Shaping a nanobody against a ribonuclease P protein

Our target is the protein component of ribonuclease P, the enzyme that matures the 5′ end of transfer RNA, from an uncultured Campylobacter species.

The target sequence, possibly one domain of the protein, is: MSTISDAFEFSELYKNANKWHCVGVIIFYLPCDEMKVAFVASKKVGKSVLRNRAKRLLRVVFSSLSDTLSVGKYAFVAKSDFKDLDYLTFKKNVIWGLKKLKCLDPCV

The starting nanobody is: EVQLVESGGGLVQAGGSLRLSCVASGITANLDYAAWYRQPPGNERDWVATINPEFIAYADSVKGRFTVSRDNAKNTLYLQMNSLEPEDTATYYCWDQEKDIWGQGTLVTVSS

Co-folded model of the target and the binder:
Amino acid sequence: MSTISDAFEFSELYKNANKWHCVGVIIFYLPCDEMKVAFVASKKVGKSVLRNRAKRLLRVVFSSLSDTLSVGKYAFVAKSDFKDLDYLTFKKNVIWGLKKLKCLDPCV
Amino acid sequence: EVQLVESGGGLVQAGGSLRLSCVASGITANLDYAAWYRQPPGNERDWVATINPEFIAYADSVKGRFTVSRDNAKNTLYLQMNSLEPEDTATYYCWDQEKDIWGQGTLVTVSS
Repeated sequence: MSTISDAFEFSELYKNANKWHCVGVIIFYLPCDEMKVAFVASKKVGKSVLRNRAKRLLRVVFSSLSDTLSVGKYAFVAKSDFKDLDYLTFKKNVIWGLKKLKCLDPCV
Repeated sequence: EVQLVESGGGLVQAGGSLRLSCVASGITANLDYAAWYRQPPGNERDWVATINPEFIAYADSVKGRFTVSRDNAKNTLYLQMNSLEPEDTATYYCWDQEKDIWGQGTLVTVSS
């Protein structure tokens, strides 16, 4: 599993990816033959402790699903309303968003 | 083009109730994936409730007092607000999650 860290790669992803707005997070998915991921939390999410918690929870949810996800590039961008969610609601939103983007098997 | 219009806001005494409506209009209008948010004066917009075909969820501060529902025939999202508190004072916004479209908001003022 590679991470997305190149500015051009992020720009390409944000410009071309399919997008779903969840409560607390925006999910970007670009189908391609590489498997890459990024977890992003801006200062709008809050102080560094909250931003790091958001990234950590996203990594946990993503890792639990990675074997069932379609190949492609993913970006998970935490939003300021992340602070309003408990873990289970957050996880439900992420899973549902991935299903809407048709990159997660509906049976999961 | 899809537009969302909230209504039902106003001045209410603490302990009172209000029902907000959000009407979606346009050729592709629907509210299958929708949410209510609120923005207290001088503060950030906070999430209140979400409704979609798989689940309904509420912020902890409103659980047991607020109920979100939907009338698909009318393309209308509702927020029933009971046991209102002064801290519920805010502009309430409807969000079409699928289209990422917001309404203009409706002001709720709860007086003690």

The site spans a target strand carrying Trp20, His21 and Cys22, the adjoining Val23, and a stretch of helix and loop from Asp81 to Lys100. The nanobody meets it with its framework and its three binding loops, CDR1 to CDR3. Numbering runs sequentially along each chain, without an antibody scheme.

No experiment stands behind these structures and outcomes; all are computed predictions. Each step mutates the nanobody and is compared with the incumbent, the best design so far.

Step 1. We begin in CDR2 with Asn52→Gly/Phe55→Val. Asn52 rests against target Trp96, and Phe55 against target Lys92 and Asn93. The pair is predicted to be severely damaging, and the starting design remains the incumbent. The variant cannot be placed reliably on the target. Both side chains shrink, which plausibly removes support along the target helix, but we cannot apportion the blame.

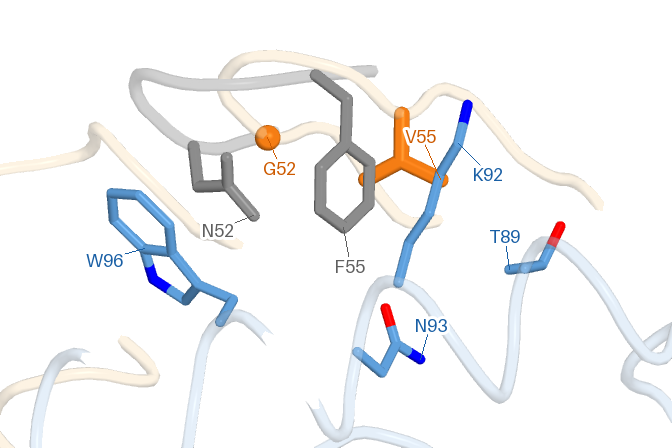
Asn52→Gly/Phe55→Val near target Lys92, Asn93 and Trp96, with old side chains in gray, new ones in orange and target residues in blue. Each close-up shows one of several predicted models, with close polar atoms joined by dashes; the text follows the consensus of the predictions, so the two can differ.

Step 2. Trp95→Ser replaces a CDR3 ring that lies against target His21 and Cys22. The modelled interface improves, and this becomes the incumbent. Serine makes no lasting contact itself, but the binder's Tyr33 leaves target Trp20 and Lys100, settles against Cys22, and hydrogen-bonds to Asn93 and the Val23 backbone. The gain may come from that rearrangement, and so depend on the surrounding residues.

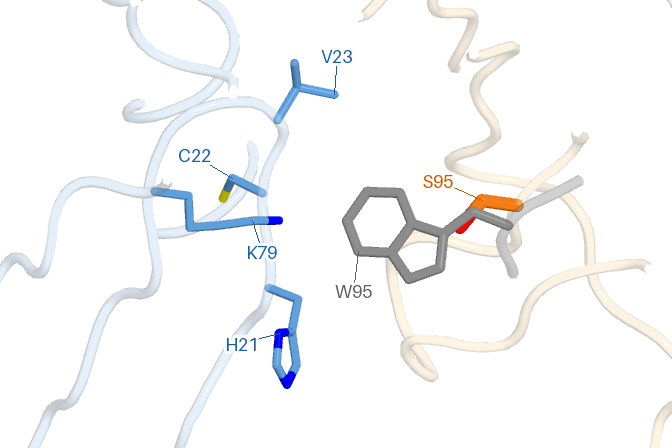
Trp95→Ser beside target His21, Cys22 and Val23.

Step 3. Gln97→Asn shortens a CDR3 side chain that now leans on target Val23. The mutation is predicted to be tolerated, with no real gain, so the incumbent stays. Asparagine only grazes target His21, Cys22 and Val23, suggesting that the glutamine's contact contributes little here.

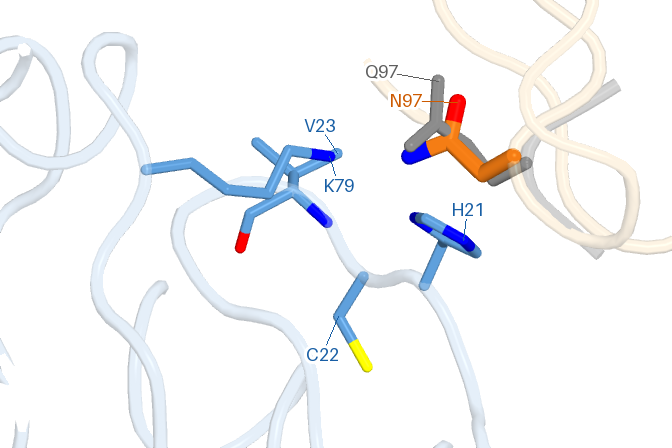
Gln97→Asn with target His21, Cys22, Val23 and Lys79.

Step 4. Next is Glu54→Arg/Gln97→Asn. In CDR2, Glu54 lies against target Trp96 and forms a salt bridge with Lys99, while Gln97 touches target Val23. The modelled interface deteriorates sharply. No dependable binding arrangement emerges. Since Asn97 alone was neutral, suspicion falls on Arg54, which brings a positive charge to where the target offers a lysine.

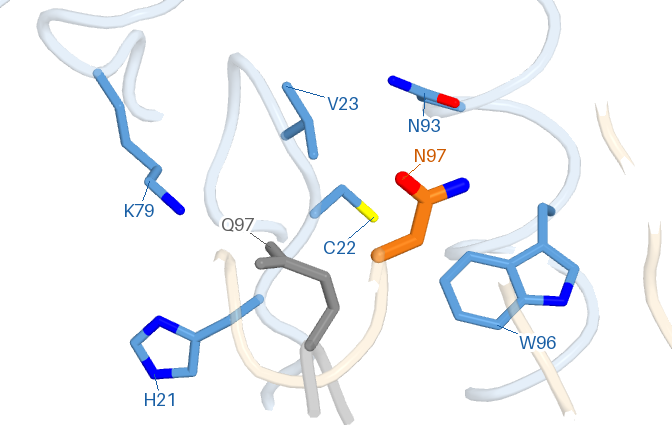
The Gln97→Asn mutation, with target His21, Val23, Asn93 and Trp96.

Step 5. Tyr33→Arg/Glu54→Gln involves CDR1 as well. Tyr33 contacts target Cys22 and Trp96 and hydrogen-bonds to Asn93 and the Val23 backbone; Glu54 meets target Trp96 and Lys99. The prediction is that the pair is highly damaging. The complex is too uncertain to read. Losing the acid opposite Lys99 would fit step 4, although the tyrosine's bonds disappear too.

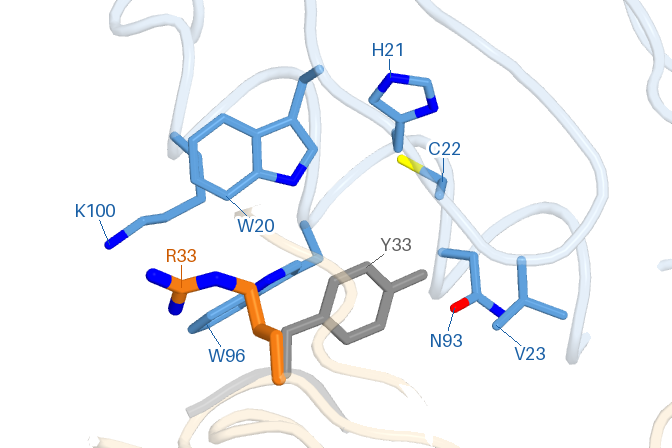
Tyr33→Arg laid onto the earlier design's pose, near target Cys22, Val23, Asn93 and Trp96.

Step 6. Tyr33→Asp/Gln97→Asn exchanges that same tyrosine, lodged between the target's strand and helix, along with the glutamine on target Val23. The modelled interface holds about level, and we keep the incumbent. Asp33 lies against target Trp20 and Trp96 and hydrogen-bonds to both, while Asn97 brushes His21 and Val23. Tryptophan's ring NH can donate to a carboxylate, so these bonds may compensate for the tyrosine's.

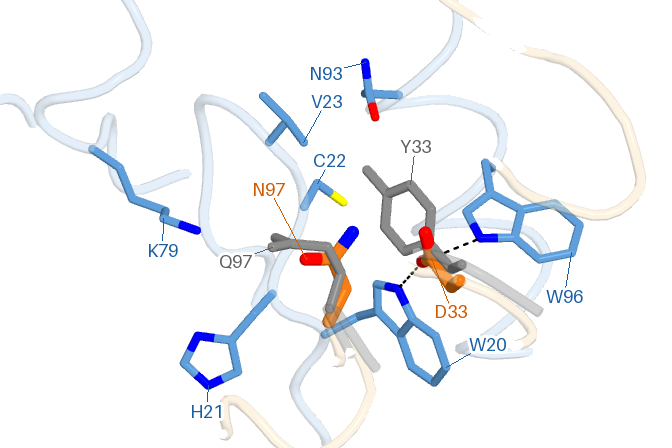
Tyr33→Asp/Gln97→Asn among target Trp20, His21, Val23 and Trp96.

Step 7. Now consider Tyr33→Ile/Glu98→Phe. Tyr33 bonds to target Val23 and Asn93, and Glu98, in CDR3, sits against target Trp20. Together the mutations are predicted to be very damaging. No trustworthy pose results. Two polar groups become hydrophobic, perhaps a poor match for this partly polar surface, but either mutation could be responsible.

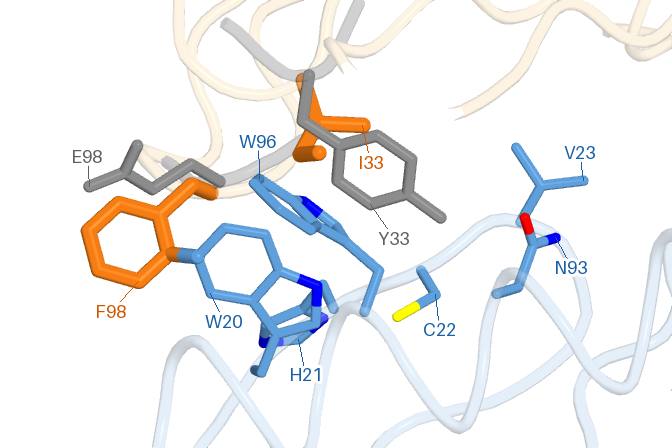
Tyr33→Ile/Glu98→Phe with target Trp20, Val23, Asn93 and Trp96.

Step 8. Thr50→Trp/Phe55→Tyr alters two CDR2 residues. Thr50 only skims target Val23 and Asn93, while Phe55 rests on target Lys92 and Asn93. Here the modelled interface deteriorates greatly. The nanobody finds no convincing placement. A tryptophan may be too large for the threonine's space, though the added hydroxyl at 55 may also contribute.

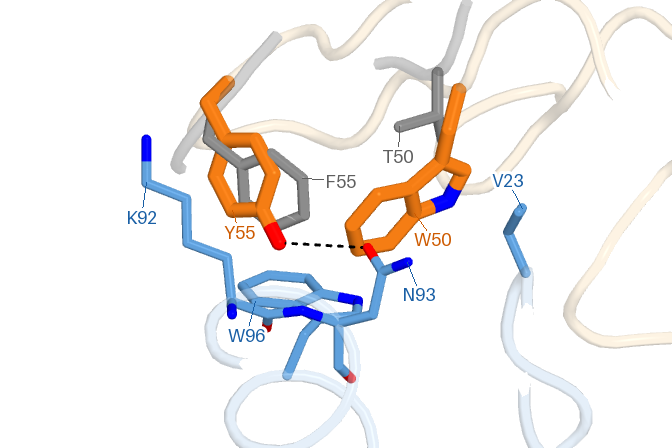
Thr50→Trp/Phe55→Tyr near target Val23, Lys92, Asn93 and Trp96.

Step 9. With Thr50→Lys/Asn52→Lys, we change the light contact with target Val23 and Asn93 and the asparagine on target Trp96. This is predicted to be severely damaging. The model leaves the binding geometry unresolved. A reasonable inference is that long, positive side chains fit poorly against a target helix already bearing Lys92, Lys99 and Lys100.

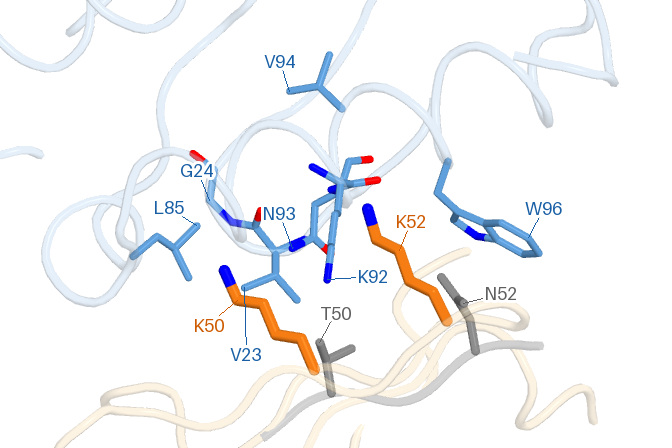
Thr50→Lys/Asn52→Lys laid onto the earlier design's pose, near target Val23, Lys92, Asn93 and Trp96.

Step 10. Tyr33→Asn/Phe55→Tyr changes two aromatic residues that both touch target Asn93; the first also reaches Cys22, Val23 and Trp96, the second Lys92. A steep deterioration of the modelled interface follows. There are no reliable new contacts to inspect. Similarly sized aspartate was accepted at 33, which casts some suspicion on Tyr55, but asparagine lacks aspartate's charge.

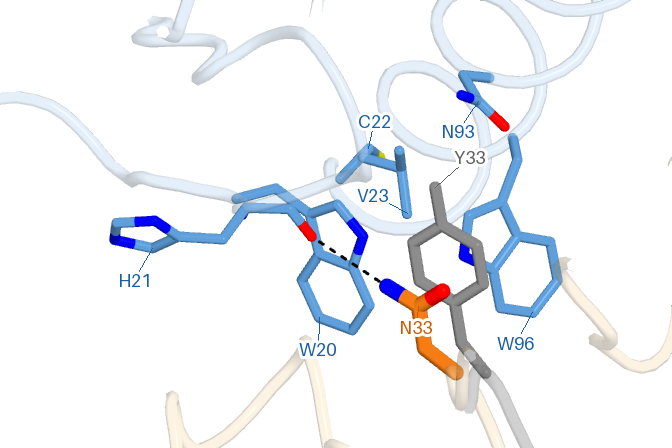
The Tyr33→Asn mutation, with target Cys22, Val23, Asn93 and Trp96.

Step 11. Tyr33→Trp/Phe55→Thr enlarges the ring beside target Cys22 and Trp96 and removes the one on target Lys92 and Asn93. The combination is predicted to be strongly damaging. Its position on the target is uncertain. As in step 1, a small branched residue replaces Phe55, so lost packing is a candidate, as is the loss of the tyrosine's hydroxyl.

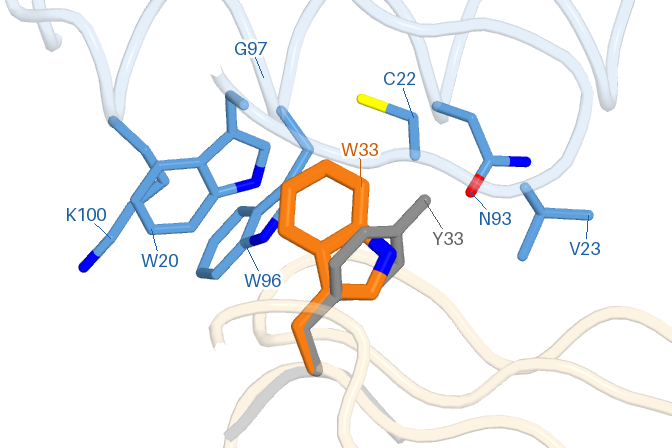
Tyr33→Trp laid onto the earlier design's pose, near target Trp20, Asn93, Trp96 and Lys100.

Step 12. In Tyr33→Gly/Pro53→Asp, both old residues touch target Trp96, the tyrosine also reaching Cys22, Val23 and Asn93. The pair is predicted to be advantageous and gives us a new incumbent. Gly33 hardly meets Trp96, but Asp53, in CDR2, hydrogen-bonds to it and forms a salt bridge with target Lys100. The binder's Phe55 gains contact with Trp96, its Glu44 with Lys83, and its Gln97 trades packing on Val23 for a hydrogen bond to that residue's backbone. An acid suits this basic helix, and glycine may let it approach, though neither mutation is tested alone.

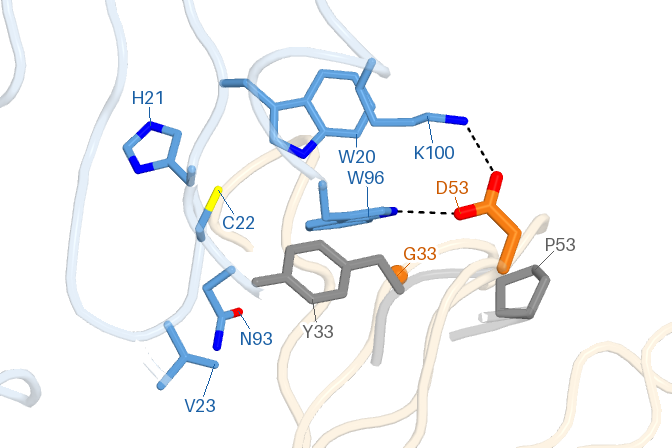
Tyr33→Gly/Pro53→Asp with target Val23, Asn93, Trp96 and Lys100.

Step 13. Gly33→Arg puts a long side chain where there is only faint contact with target Trp96. It is predicted to be tolerated, and Gly33 stays. Arginine lies against target Trp20 and Trp96. The binder's Thr50 gains contact with Val23 and its Lys63 pairs with Asp86, but Gln97 loses its hold on Val23 and Trp96, and Glu98 leaves Trp20. These exchanges apparently cancel. The result also points toward Gln54 in step 5, although the background differs.

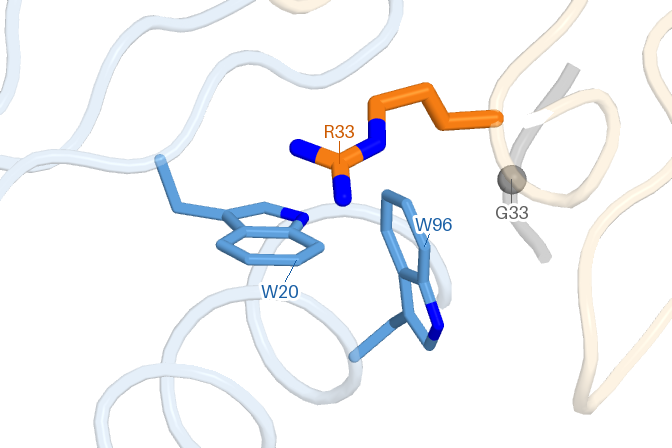
Gly33→Arg beside target Trp20 and Trp96.

Step 14. Phe55→Tyr, now by itself, adds a hydroxyl to the ring lying on target Lys92, Asn93 and Trp96. The modelled interface deteriorates, and phenylalanine is retained. Tyrosine keeps those contacts and adds hydrogen bonds to the side chain and backbone of Asn93, so the contacts do not explain the loss. Perhaps taking the hydroxyl out of water costs more than the bonds repay.

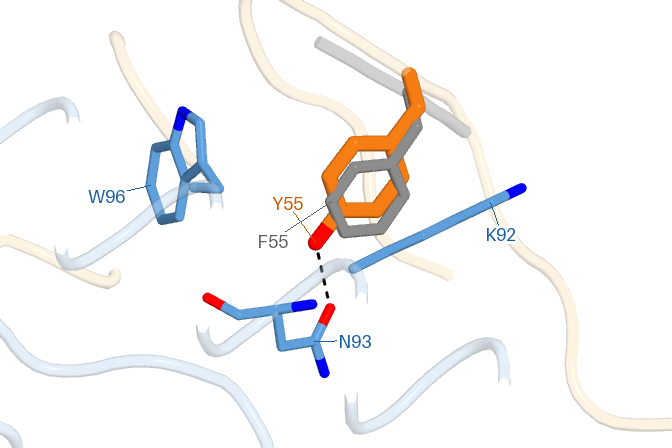
Phe55→Tyr against target Lys92, Asn93 and Trp96.

Step 15. We return to CDR3 for Ser95→Trp/Gln97→Asn. Ser95 has no persistent partner; Gln97 bonds to the target's Val23 backbone and touches Trp96. The modelled interface improves, and both mutations are carried forward. Trp95 covers target His21, Cys22 and Val23, while Asn97 bonds to the His21 backbone and keeps the Trp96 contact. Removing this tryptophan helped in step 2, so context seems to matter: with Tyr33 gone and residue 97 shorter, the ring may fit better.

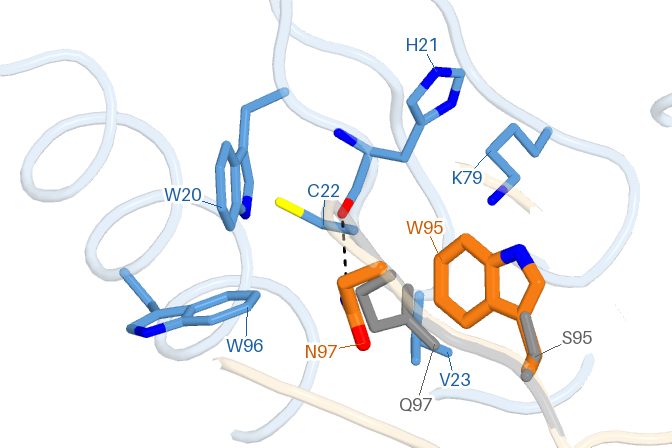
Ser95→Trp/Gln97→Asn with target His21, Cys22, Val23 and Trp96.

Step 16. Leu31→Gly/Asp32→Asn lies in CDR1, where Leu31 makes no regular target contact and Asp32 forms a salt bridge with target Lys100. The pair is predicted to be tolerated, without displacing the incumbent. Gly31 stays clear of the target, while Asn32 hydrogen-bonds to Lys100 and touches Trp20. A neutral partner may suffice because the binder's Asp53 still supplies a nearby charge.

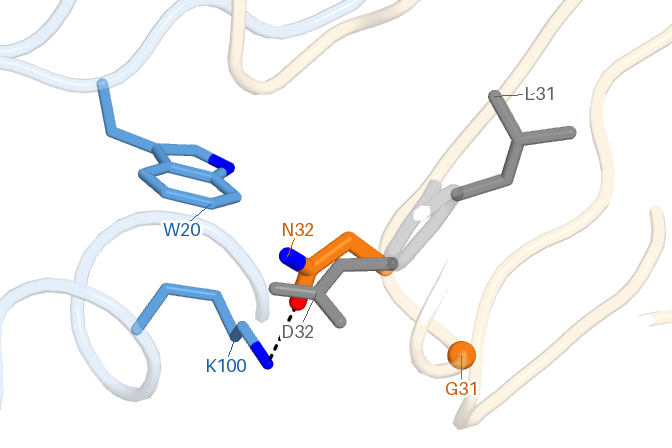
Leu31→Gly/Asp32→Asn near target Trp20 and Lys100.

Step 17. Asn97→Gly/Asp100→Pro changes two CDR3 neighbours of target His21. Asn97 bonds to its backbone and touches target Trp96, and Asp100 rests against the histidine. The mutations are predicted to be damaging. Pro100 keeps its contact, but Gly97 scarcely reaches His21. The lost asparagine contacts are a likely cost, though glycine and proline could also reshape the loop.

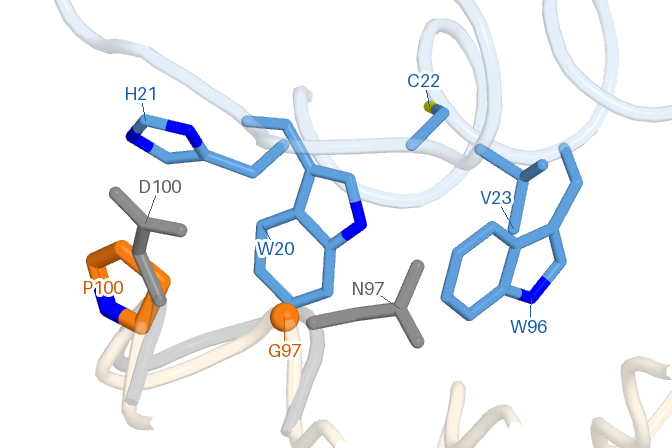
Asn97→Gly/Asp100→Pro with target Trp20, His21 and Trp96.

Step 18. Asp53→Pro/Asn97→Gln restores two starting residues. Asp53 engages target Trp96 and Lys100, and Asn97 the target's His21 backbone and Trp96. In the model, the interface deteriorates. Gln97 keeps its predecessor's contacts and adds Trp20, whereas Pro53 merely rests on Trp96. The binder also loses Arg45's backbone bond to Lys83, Glu54's packing on Lys99 and Phe55's on Trp96. Losing the acid at 53 seems the likelier cause, though it is not isolated.

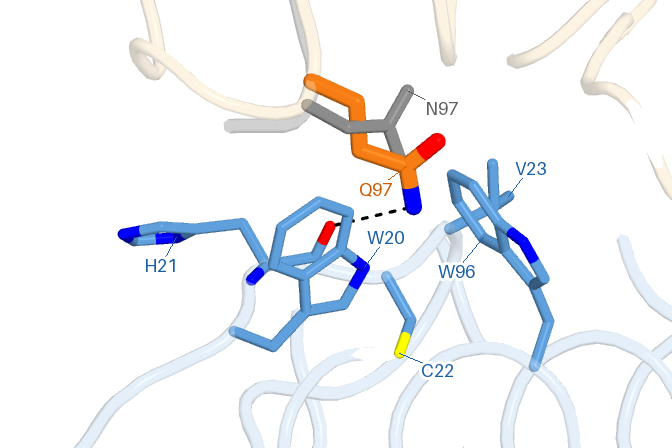
The Asn97→Gln mutation, with target Trp20, His21 and Trp96.

Step 19. Phe55→Met/Asn97→Val replaces the ring on target Lys92, Asn93 and Trp96 and the amide bonded to the target's His21 backbone. The result is predicted to be severely damaging. Met55 touches Thr89, Lys92 and Asn93 but misses Trp96, and Val97 meets His21 and Trp96 without the hydrogen bond. The binder's Thr50, Asn52 and Glu54 gain contacts, but its framework loses the Tyr37 packing on Asp81 and the Arg45 and Asp46 links to Lys83. The whole nanobody may have shifted.

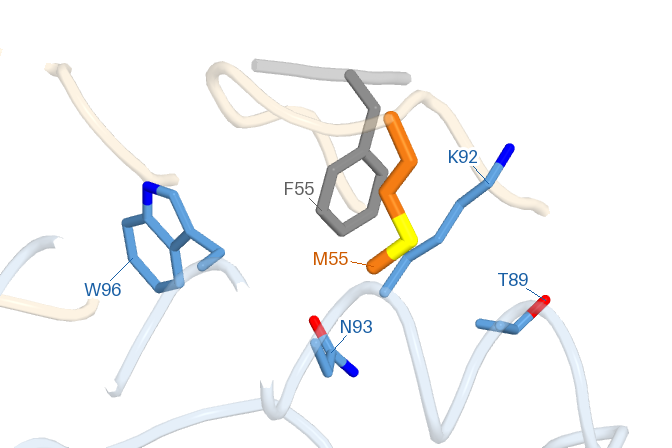
The Phe55→Met mutation, with target Thr89, Lys92, Asn93 and Trp96.

The best design is therefore the incumbent from step 15, which differs from the start by Tyr33→Gly/Pro53→Asp/Gln97→Asn. Its modelled interface is much improved and is predicted with confidence.

Its sequence is: EVQLVESGGGLVQAGGSLRLSCVASGITANLDGAAWYRQPPGNERDWVATINDEFIAYADSVKGRFTVSRDNAKNTLYLQMNSLEPEDTATYYCWDNEKDIWGQGTLVTVSS

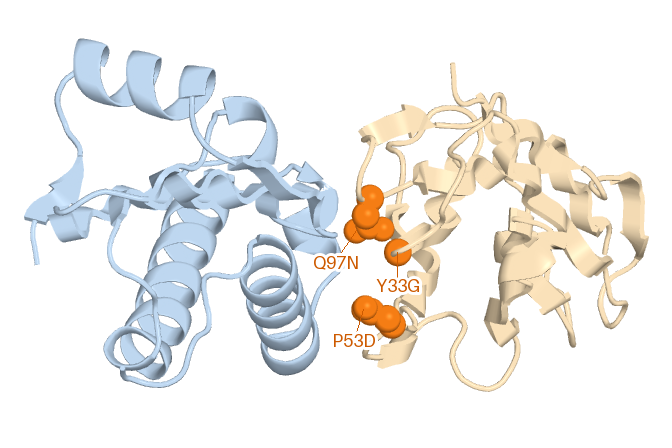
The whole final complex, with the target in pale blue, the binder in pale orange and side chains that differ from the start as orange spheres.

So what does this target want? Along its helix, the predictions favor acids at binder positions 53 and 54, facing Lys100 and Lys99, with Asp53 also bonding to Trp96. They favor phenylalanine at 55, spread over target Lys92, Asn93 and Trp96, with Asn52 beside the tryptophan. Along the target strand, they favor Trp95 together with Asn97, an amide that reaches the His21 backbone, in a design with glycine at 33. Position 33 can also take aspartate or arginine in the backgrounds tried, and 32 accepts a neutral amide.

The binder's framework completes the modelled interface: Tyr37 meets target Asp81, residues 44 to 46 meet Lys83, and Trp47 covers Val23, Asp84, Leu85 and Thr89. No step tests these positions.

The predictions argue against tyrosine at 55, despite its extra hydrogen bonds. Less directly, since the mutations came in pairs, they argue against non-aromatic residues at 55, bulk or positive charge at 50 and 52, losing the acid at 53 or 54, and losing the amide at 97. Finally, as position 95 shows, a residue disfavored in one setting can be part of a predicted improvement once its neighbours change.